The surface that the binder covered was a largely hydrophobic face of β-strands, edged by loops, one of them carrying a pair of aspartates. It belongs to a gp53-like domain-containing protein from Pantoea, and the starting design laid two helices across it. Nothing here was measured: every structure and outcome came from computation.

Target: NLGLGEAAIRNGITALDSDDGWMSVPVSIGGKVRNIIIQWGTWRSGTTADNYKCNITFPIPFPVKCACVTTSTGVSTPDYEFSSAYRSLRQQVSIGSPGRTGADAHFFIESGDVGHSRCFSWLAIGF

Starting binder: DKSDREAQLEALEAAFEEFMEIMKRRFEENRERYGFSSGAFEEQQRQAEKAFRQLLRVLEEEAQ

Computed backbone of the complex, before any changes:
Amino acid sequence: NLGLGEAAIRNGITALDSDDGWMSVPVSIGGKVRNIIIQWGTWRSGTTADNYKCNITFPIPFPVKCACVTTSTGVSTPDYEFSSAYRSLRQQVSIGSPGRTGADAHFFIESGDVGHSRCFSWLAIGF
Amino acid sequence: DKSDREAQLEALEAAFEEFMEIMKRRFEENRERYGFSSGAFEEQQRQAEKAFRQLLRVLEEEAQ
């Protein structure tokens, strides 16, 4: 599609377009080429536990370091819609010190209906 | 160097645009798998923008 694909090709961008995937962007830094890597994925709970420690494993290791990990929480029930019950659900994900290969994570439900499977999506950027 | 920063900005803007297109397609193709509202998708977009801005700061620090 489209003009965005052309700009990516012109800038040497490559990617693994997968549910858990990555994109690599070559950039000149101080006269040297370095690949900026963006990685993404989804962690899904196999339980309804309201306090759960887990690990994010990146699809590929960052060659140097992970600069940032962000998250967005959700409920992995396909038919779930925003309802008054869902709006009262308060969920958090705390990310521990990210490394080259992953990060520790802690999923936590502060309040609300805890009867649903848990998930969060994550985004990691580094080089 | 200003020309290096202009090239860096162009590359990162292209990366951000490509990333957003990938995420839009994946969200639309996998809507039922995530169970998110439309507001959650907008939150994911805001988080991606923050992450790209943080990346710019890291690159500037590494260039010094």
């Amino acid at each position: 599609n489209l003009g965005l694909g052309e700009a990516a090709i012109r800038n040497g961008i490559t990617a693994l377009d997968s549910d858990d995937g990555w994109m690599s962007v070559p950039v000149s830094i101080g006269g040297k080429v370095r690949n900026i890597i963006i990685q993404w994925g989804t962690w899904r709970s196999g339980t309804t536990a309201d306090n759960y420690k887990c690990n994010i494993t990146f699809p590929i290791p960052f060659p140097v370091k992970c600069a940032c990990v962000t998250t967005s929480t959700g409920v992995s029930t396909p038919d779930y819609e925003f309802s008054s019950a869902y709006r009262s659900l308060r969920q958090q994900v705390s990310i521990g010190s990210p490394g080259r290969t992953g990060a520790d994570a802690h999923f936590f439900i502060e309040s609300g209906d805890v009867g649903h499977s848990r998930c969060f999506s994550w985004l990691a950027i580094g080089f | 160097d200003k020309s290096d920063r202009e090239a860096q900005l162009e590359a990162l803007e292209a990366a951000f645009e490509e990333f957003m297109e990938i995420m839009k397609r994946r969200f639309e193709e996998n809507r039922e798998r995530y169970g998110f509202s439309s507001g959650a998708f907008e939150e994911q977009q805001r988080q991606a923008e923050k992450a790209f801005r943080q990346l710019l700061r890291v690159l500037e620090e590494e260039a010094q």

Each step was compared with the parent sequence, the top-ranked design up to that point. Mutated residues always belong to the binder, and the residues they touch belong to the target.

## Step 1: Position 27

F27M replaced a first-helix phenylalanine that had no steady contact with the target. Predicted affinity was much higher, and this became the parent sequence. The methionine made no steady contact either, but the binder's loop did: G35 gained a backbone hydrogen bond to target V75, and F36 settled against target C119 and F120. The benefit was probably indirect.

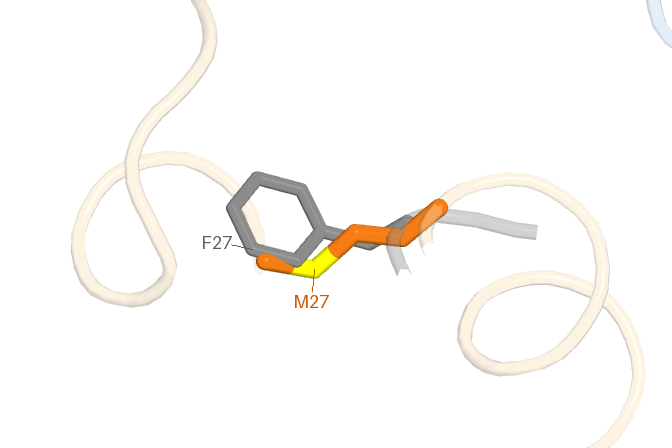
F27M, with no target residue near enough to draw; close-ups show old side chains in gray, new ones in orange and target residues in blue. The close-ups each come from a single predicted structure, whose polar contacts are dashed; the text follows the consensus of the predictions, so the two can differ.

## Step 2: Both helices

Next came A14R+E32D+R33K+Q47V. A14 had rested on target A7 and N11, R33 had formed a salt bridge with D19, and E32 and Q47 had grazed P78 and T70. The variant was predicted to bind far worse. No reliable placement emerged, so the cause stayed unclear.

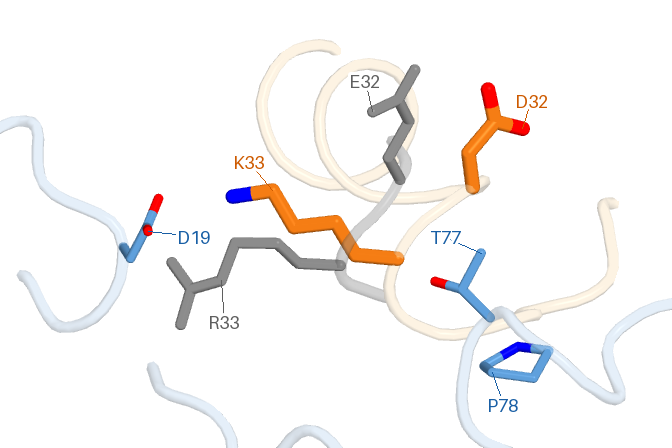
R33K and E32D beside target D19, T77 and P78.

## Step 3: Position 22

I22F put a ring where isoleucine had leaned on target D17 and W40. Predicted affinity was far lower. The binder had no trustworthy pose; perhaps the ring was hard to accommodate in this parent sequence.

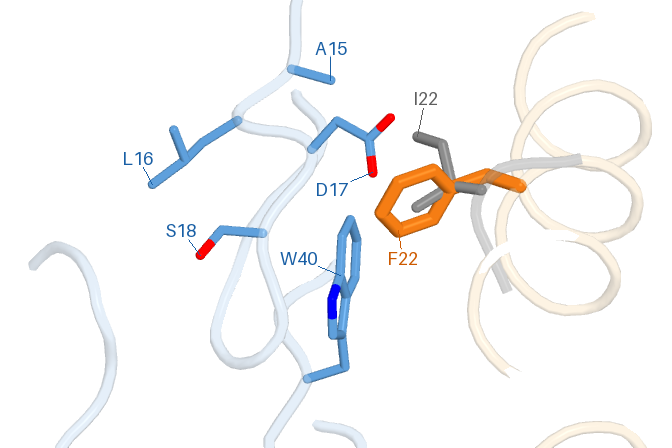
I22F laid onto the earlier pose, near target A15, D17 and W40.

## Step 4: Positions 17, 22 and 59

E17D+I22K+L59Y changed that isoleucine, a glutamate brushing target A7, and a second-helix leucine lying against I29, I36 and F127. This design was predicted to bind much worse. Its pose was uncertain, though adding charged or polar groups at two hydrophobic contacts may have been costly.

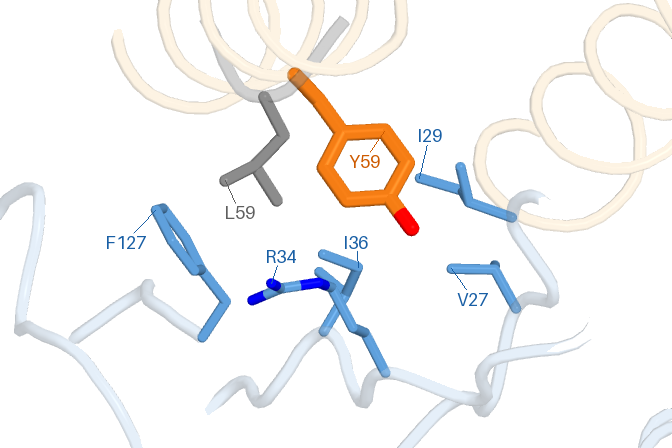
L59Y among target I29, I36 and F127.

## Step 5: Positions 22, 33 and 47

I22F+R33K+Q47M revisited the contact with target W40, the salt bridge to D19 and the second helix's faint touch on T70. The trio was predicted to bind better and became the parent sequence.

In a shifted pose, F22 spread over target G3, L4, A15, D17, M23 and W40, while K33 had no steady partner. M47 lay along T70, T71, S72, W122 and L123, with a backbone hydrogen bond to T70. A flexible, nonpolar methionine plausibly suited those strands, and the shift may have made room for the ring. Since I22F alone had fared badly, its companions evidently mattered.

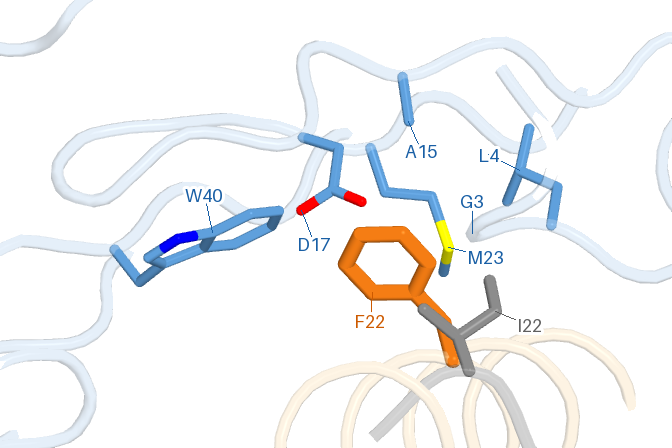
I22F with target D17, M23 and W40, the old binder laid onto the new pose.

## Step 6: Positions 6, 11 and 54

In E6Q+A11Q+Q54E, the original E6 had no steady contact, A11 sat on target V27, and Q54 on C68. Predicted affinity came out far lower. The pose moved, Q11 only skimmed P26, V27 and S28, and positions 6 and 54 had no steady partners. Binder F52 and V58 lost target I38 and F127, suggesting that the second helix had loosened.

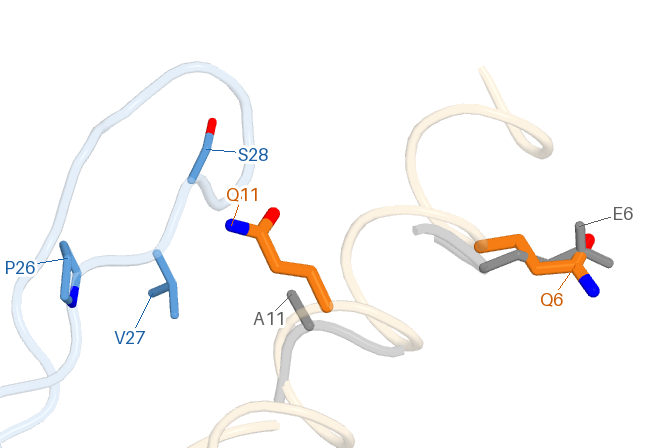
A11Q and E6Q, with target P26, V27 and S28 and the old binder laid onto the new pose.

## Step 7: Positions 22, 26 and 52

F22Y+R26S+F52W altered the ring on target W40, an arginine bridging D17 and D19, and a second-helix ring on I38 and I125. The result was predicted to bind far worse, with no dependable pose. Serine could not replace the salt bridges, and the larger rings may have crowded the interface.

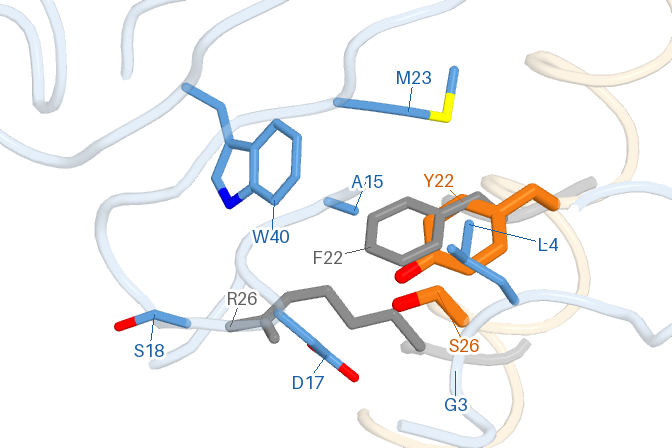
F22Y and R26S laid onto the earlier pose, near target D17, S18 and W40.

## Step 8: Position 11

A11Q on its own lengthened the small side chain on target V27. Predicted affinity was much lower. The binder shifted, Q11 met target N11 instead, and F22 lost G3 and L4. In this background, glutamine apparently did not fit where alanine had.

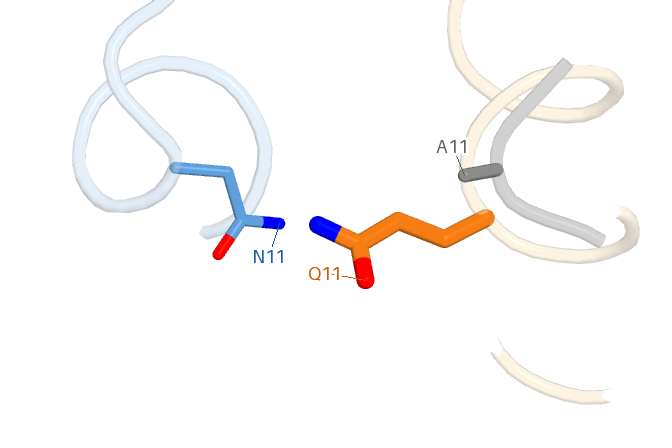
A11Q beside target N11, the old binder laid onto the new pose.

## Step 9: Positions 4, 8, 11 and 43

D4L+Q8L+A11Q+E43T followed. D4 had lacked a steady contact, Q8 and A11 had touched target I29 and V27, and E43 had hydrogen-bonded to S72 and touched V75. Predicted affinity was higher, and all four were carried forward.

L4 grazed G30, L8 rested on I29, and T43 kept only a light touch on S72. Q11 now lay against V27 and S28 and hydrogen-bonded to the S28 backbone, while binder E62 gained a salt bridge to K65. The leucines may have seated the helix so that glutamine could reach the strand, though neither was tested alone.

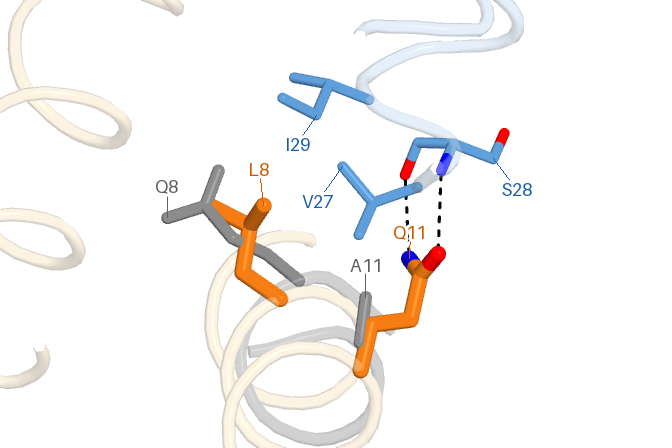
A11Q and Q8L along target V27, S28 and I29.

## Step 10: Positions 22, 34 and 47

F22L+Y34Q+M47S changed the ring on target D17, M23 and W40, a tyrosine on P78, and the methionine along T70–S72 and W122. The variant was predicted to bind much worse. L22 kept only W40, while Q34 and S47 made merely glancing contacts. The smaller side chains probably covered too little surface.

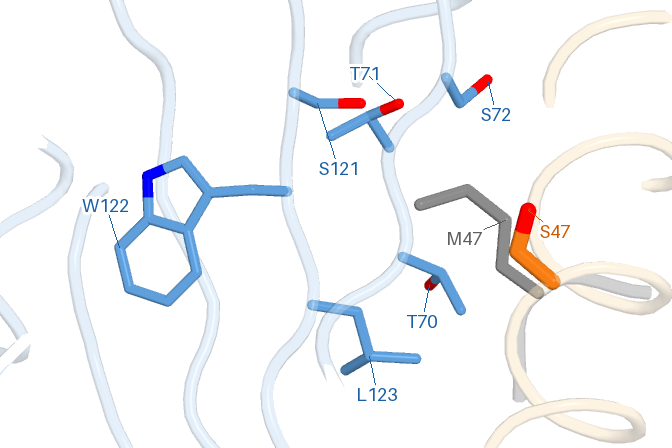
M47S beside target T70, T71, S72 and W122.

## Step 11: Position 59

L59I moved the branch point of a side chain resting on target I29 and F127. Predicted affinity was far lower, and no convincing pose remained. The two residues are equal in size, so shape or helix preference probably mattered.

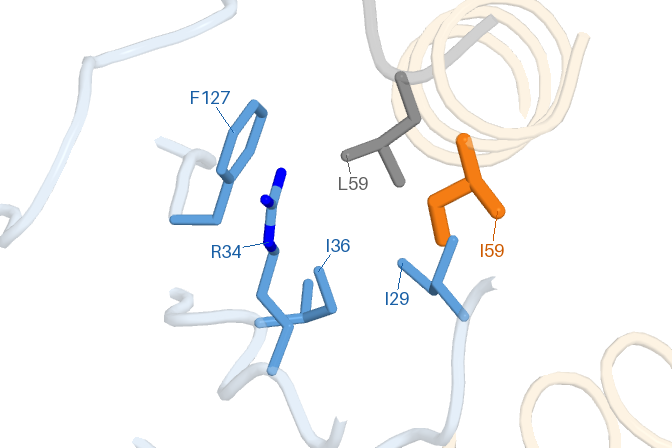
L59I near target I29, I36 and F127.

## Step 12: Around the aromatic contacts

In F22H+M23I+Y34N+F52I, binder F22 and M23 had shared target W40, Y34 had touched P78, and F52 had covered I38 and I125. This set was predicted to bind far worse. It could not be placed reliably, though shrinking or removing several rings likely sacrificed hydrophobic contact.

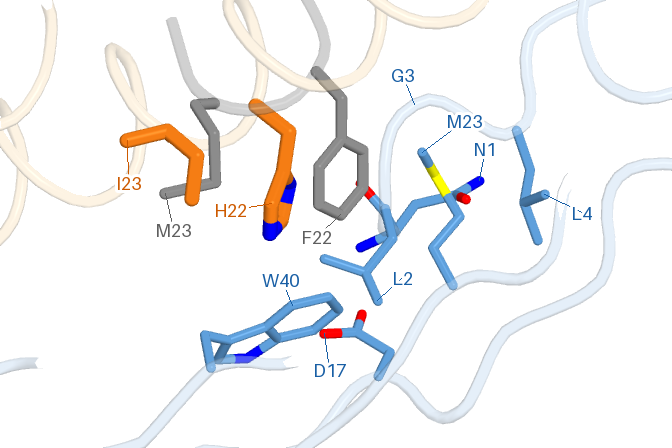
F22H and binder M23I near target D17, M23 and W40.

## Step 13: Position 59 again

L59A trimmed the leucine on target I29 and F127 to a methyl group. Predicted affinity was much lower, without a reliable pose. Together with the isoleucine and tyrosine variants, this suggested a site fitted to leucine's size and shape.

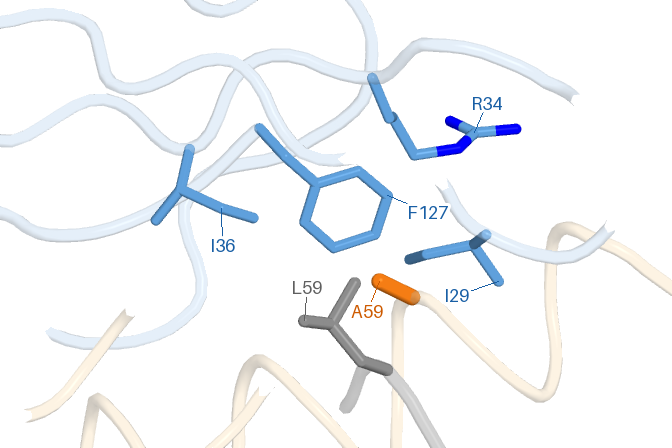
L59A near target I29, I36 and F127.

## Step 14: Positions 8, 19 and 44

L8N+F19Y+Q44N changed the leucine on target I29, a ring nestled among M23, I38, W40 and L123, and a glutamine brushing L123. The design was predicted to bind worse. All three kept their partners, and N8 added a hydrogen bond to the G30 backbone, but binder L59 lost I29. Polar groups in hydrophobic surroundings may have cost more than that bond returned.

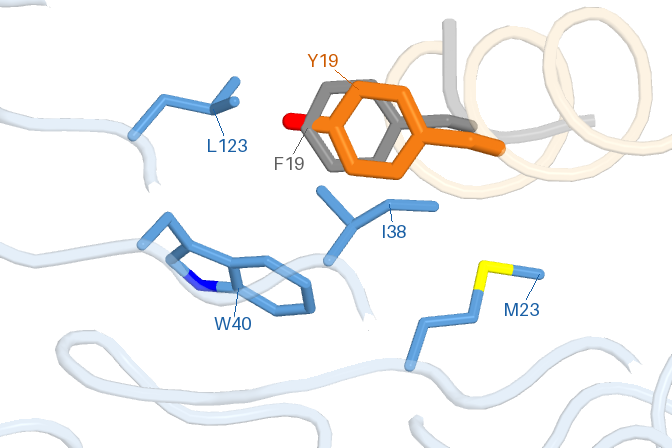
F19Y among target M23, I38, W40 and L123.

## Step 15: Position 34

Y34F removed the hydroxyl from the ring on target P78. Predicted affinity was essentially unchanged, and the parent sequence stayed. F34 merely grazed S76, so neither the hydroxyl nor the P78 contact seemed essential.

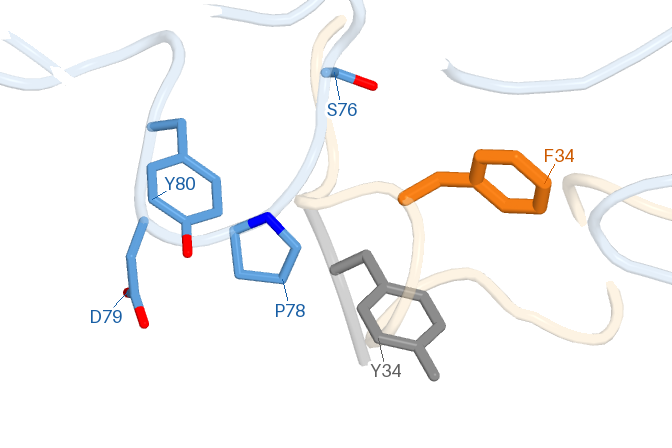
Y34F near target S76 and P78.

## Step 16: Positions 4, 26, 51 and 62

In L4I+R26Y+A51L+E62V, L4 had skimmed target G30, R26 had bridged D17 and D19, A51 had sat on I125, and E62 had paired with K65 and touched F127. The variant was predicted to bind far worse and had no credible pose. Lost charge pairs or crowding at I125 could each have contributed.

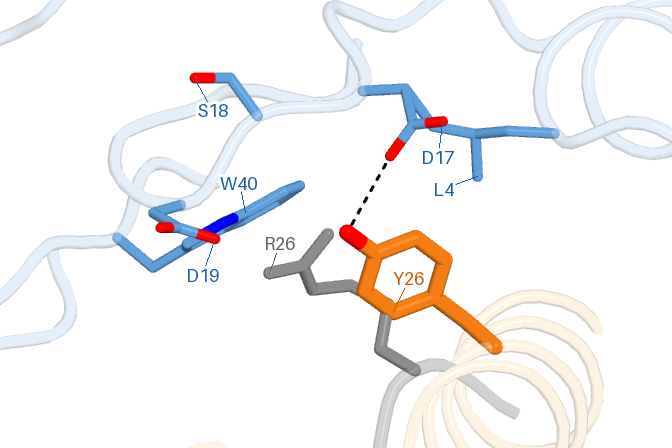
R26Y beside target D17, S18 and D19.

## What the target wants

The best design came from step 9. It carried D4L+Q8L+A11Q+I22F+F27M+R33K+E43T+Q47M and was predicted to bind far better than the start.

Final binder: DKSLREALLEQLEAAFEEFMEFMKRRMEENREKYGFSSGAFETQQRMAEKAFRQLLRVLEEEAQ

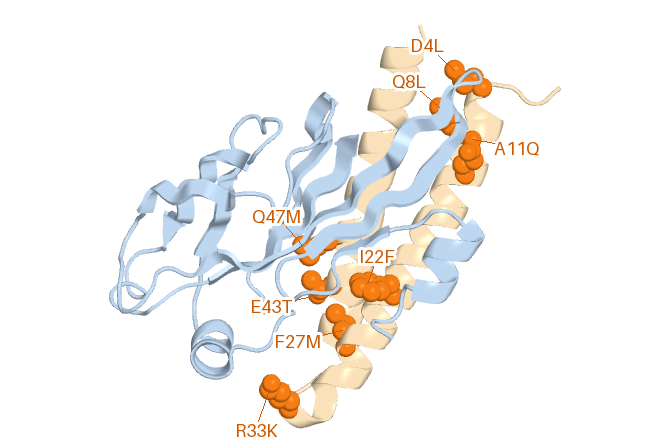
The final complex, target in pale blue and binder in pale orange, with side chains that differ from the start as orange spheres.

The predictions favored a hydrophobic center: binder F19 and F22 against target M23 and W40, F52 on I38 and I125, and M47 along T70–S72 and W122. Further along, they favored leucines at 8, 55 and 59 over target I29, I36 and F127. At the edges, the favored design paired R26 with target D17 and D19, E62 with K65, and Q11 with the S28 backbone. Most of these preferences came from contacts and grouped mutations. Single mutations supported methionine over phenylalanine at 27, leucine at 59, and either tyrosine or phenylalanine at 34.

The predictions argued against replacing L59, and against combinations that shrank the central side chains, made them polar or removed R26. They also discouraged judging a mutation outside its context, since F22 and Q11 each lowered predicted affinity alone and were kept only alongside other changes.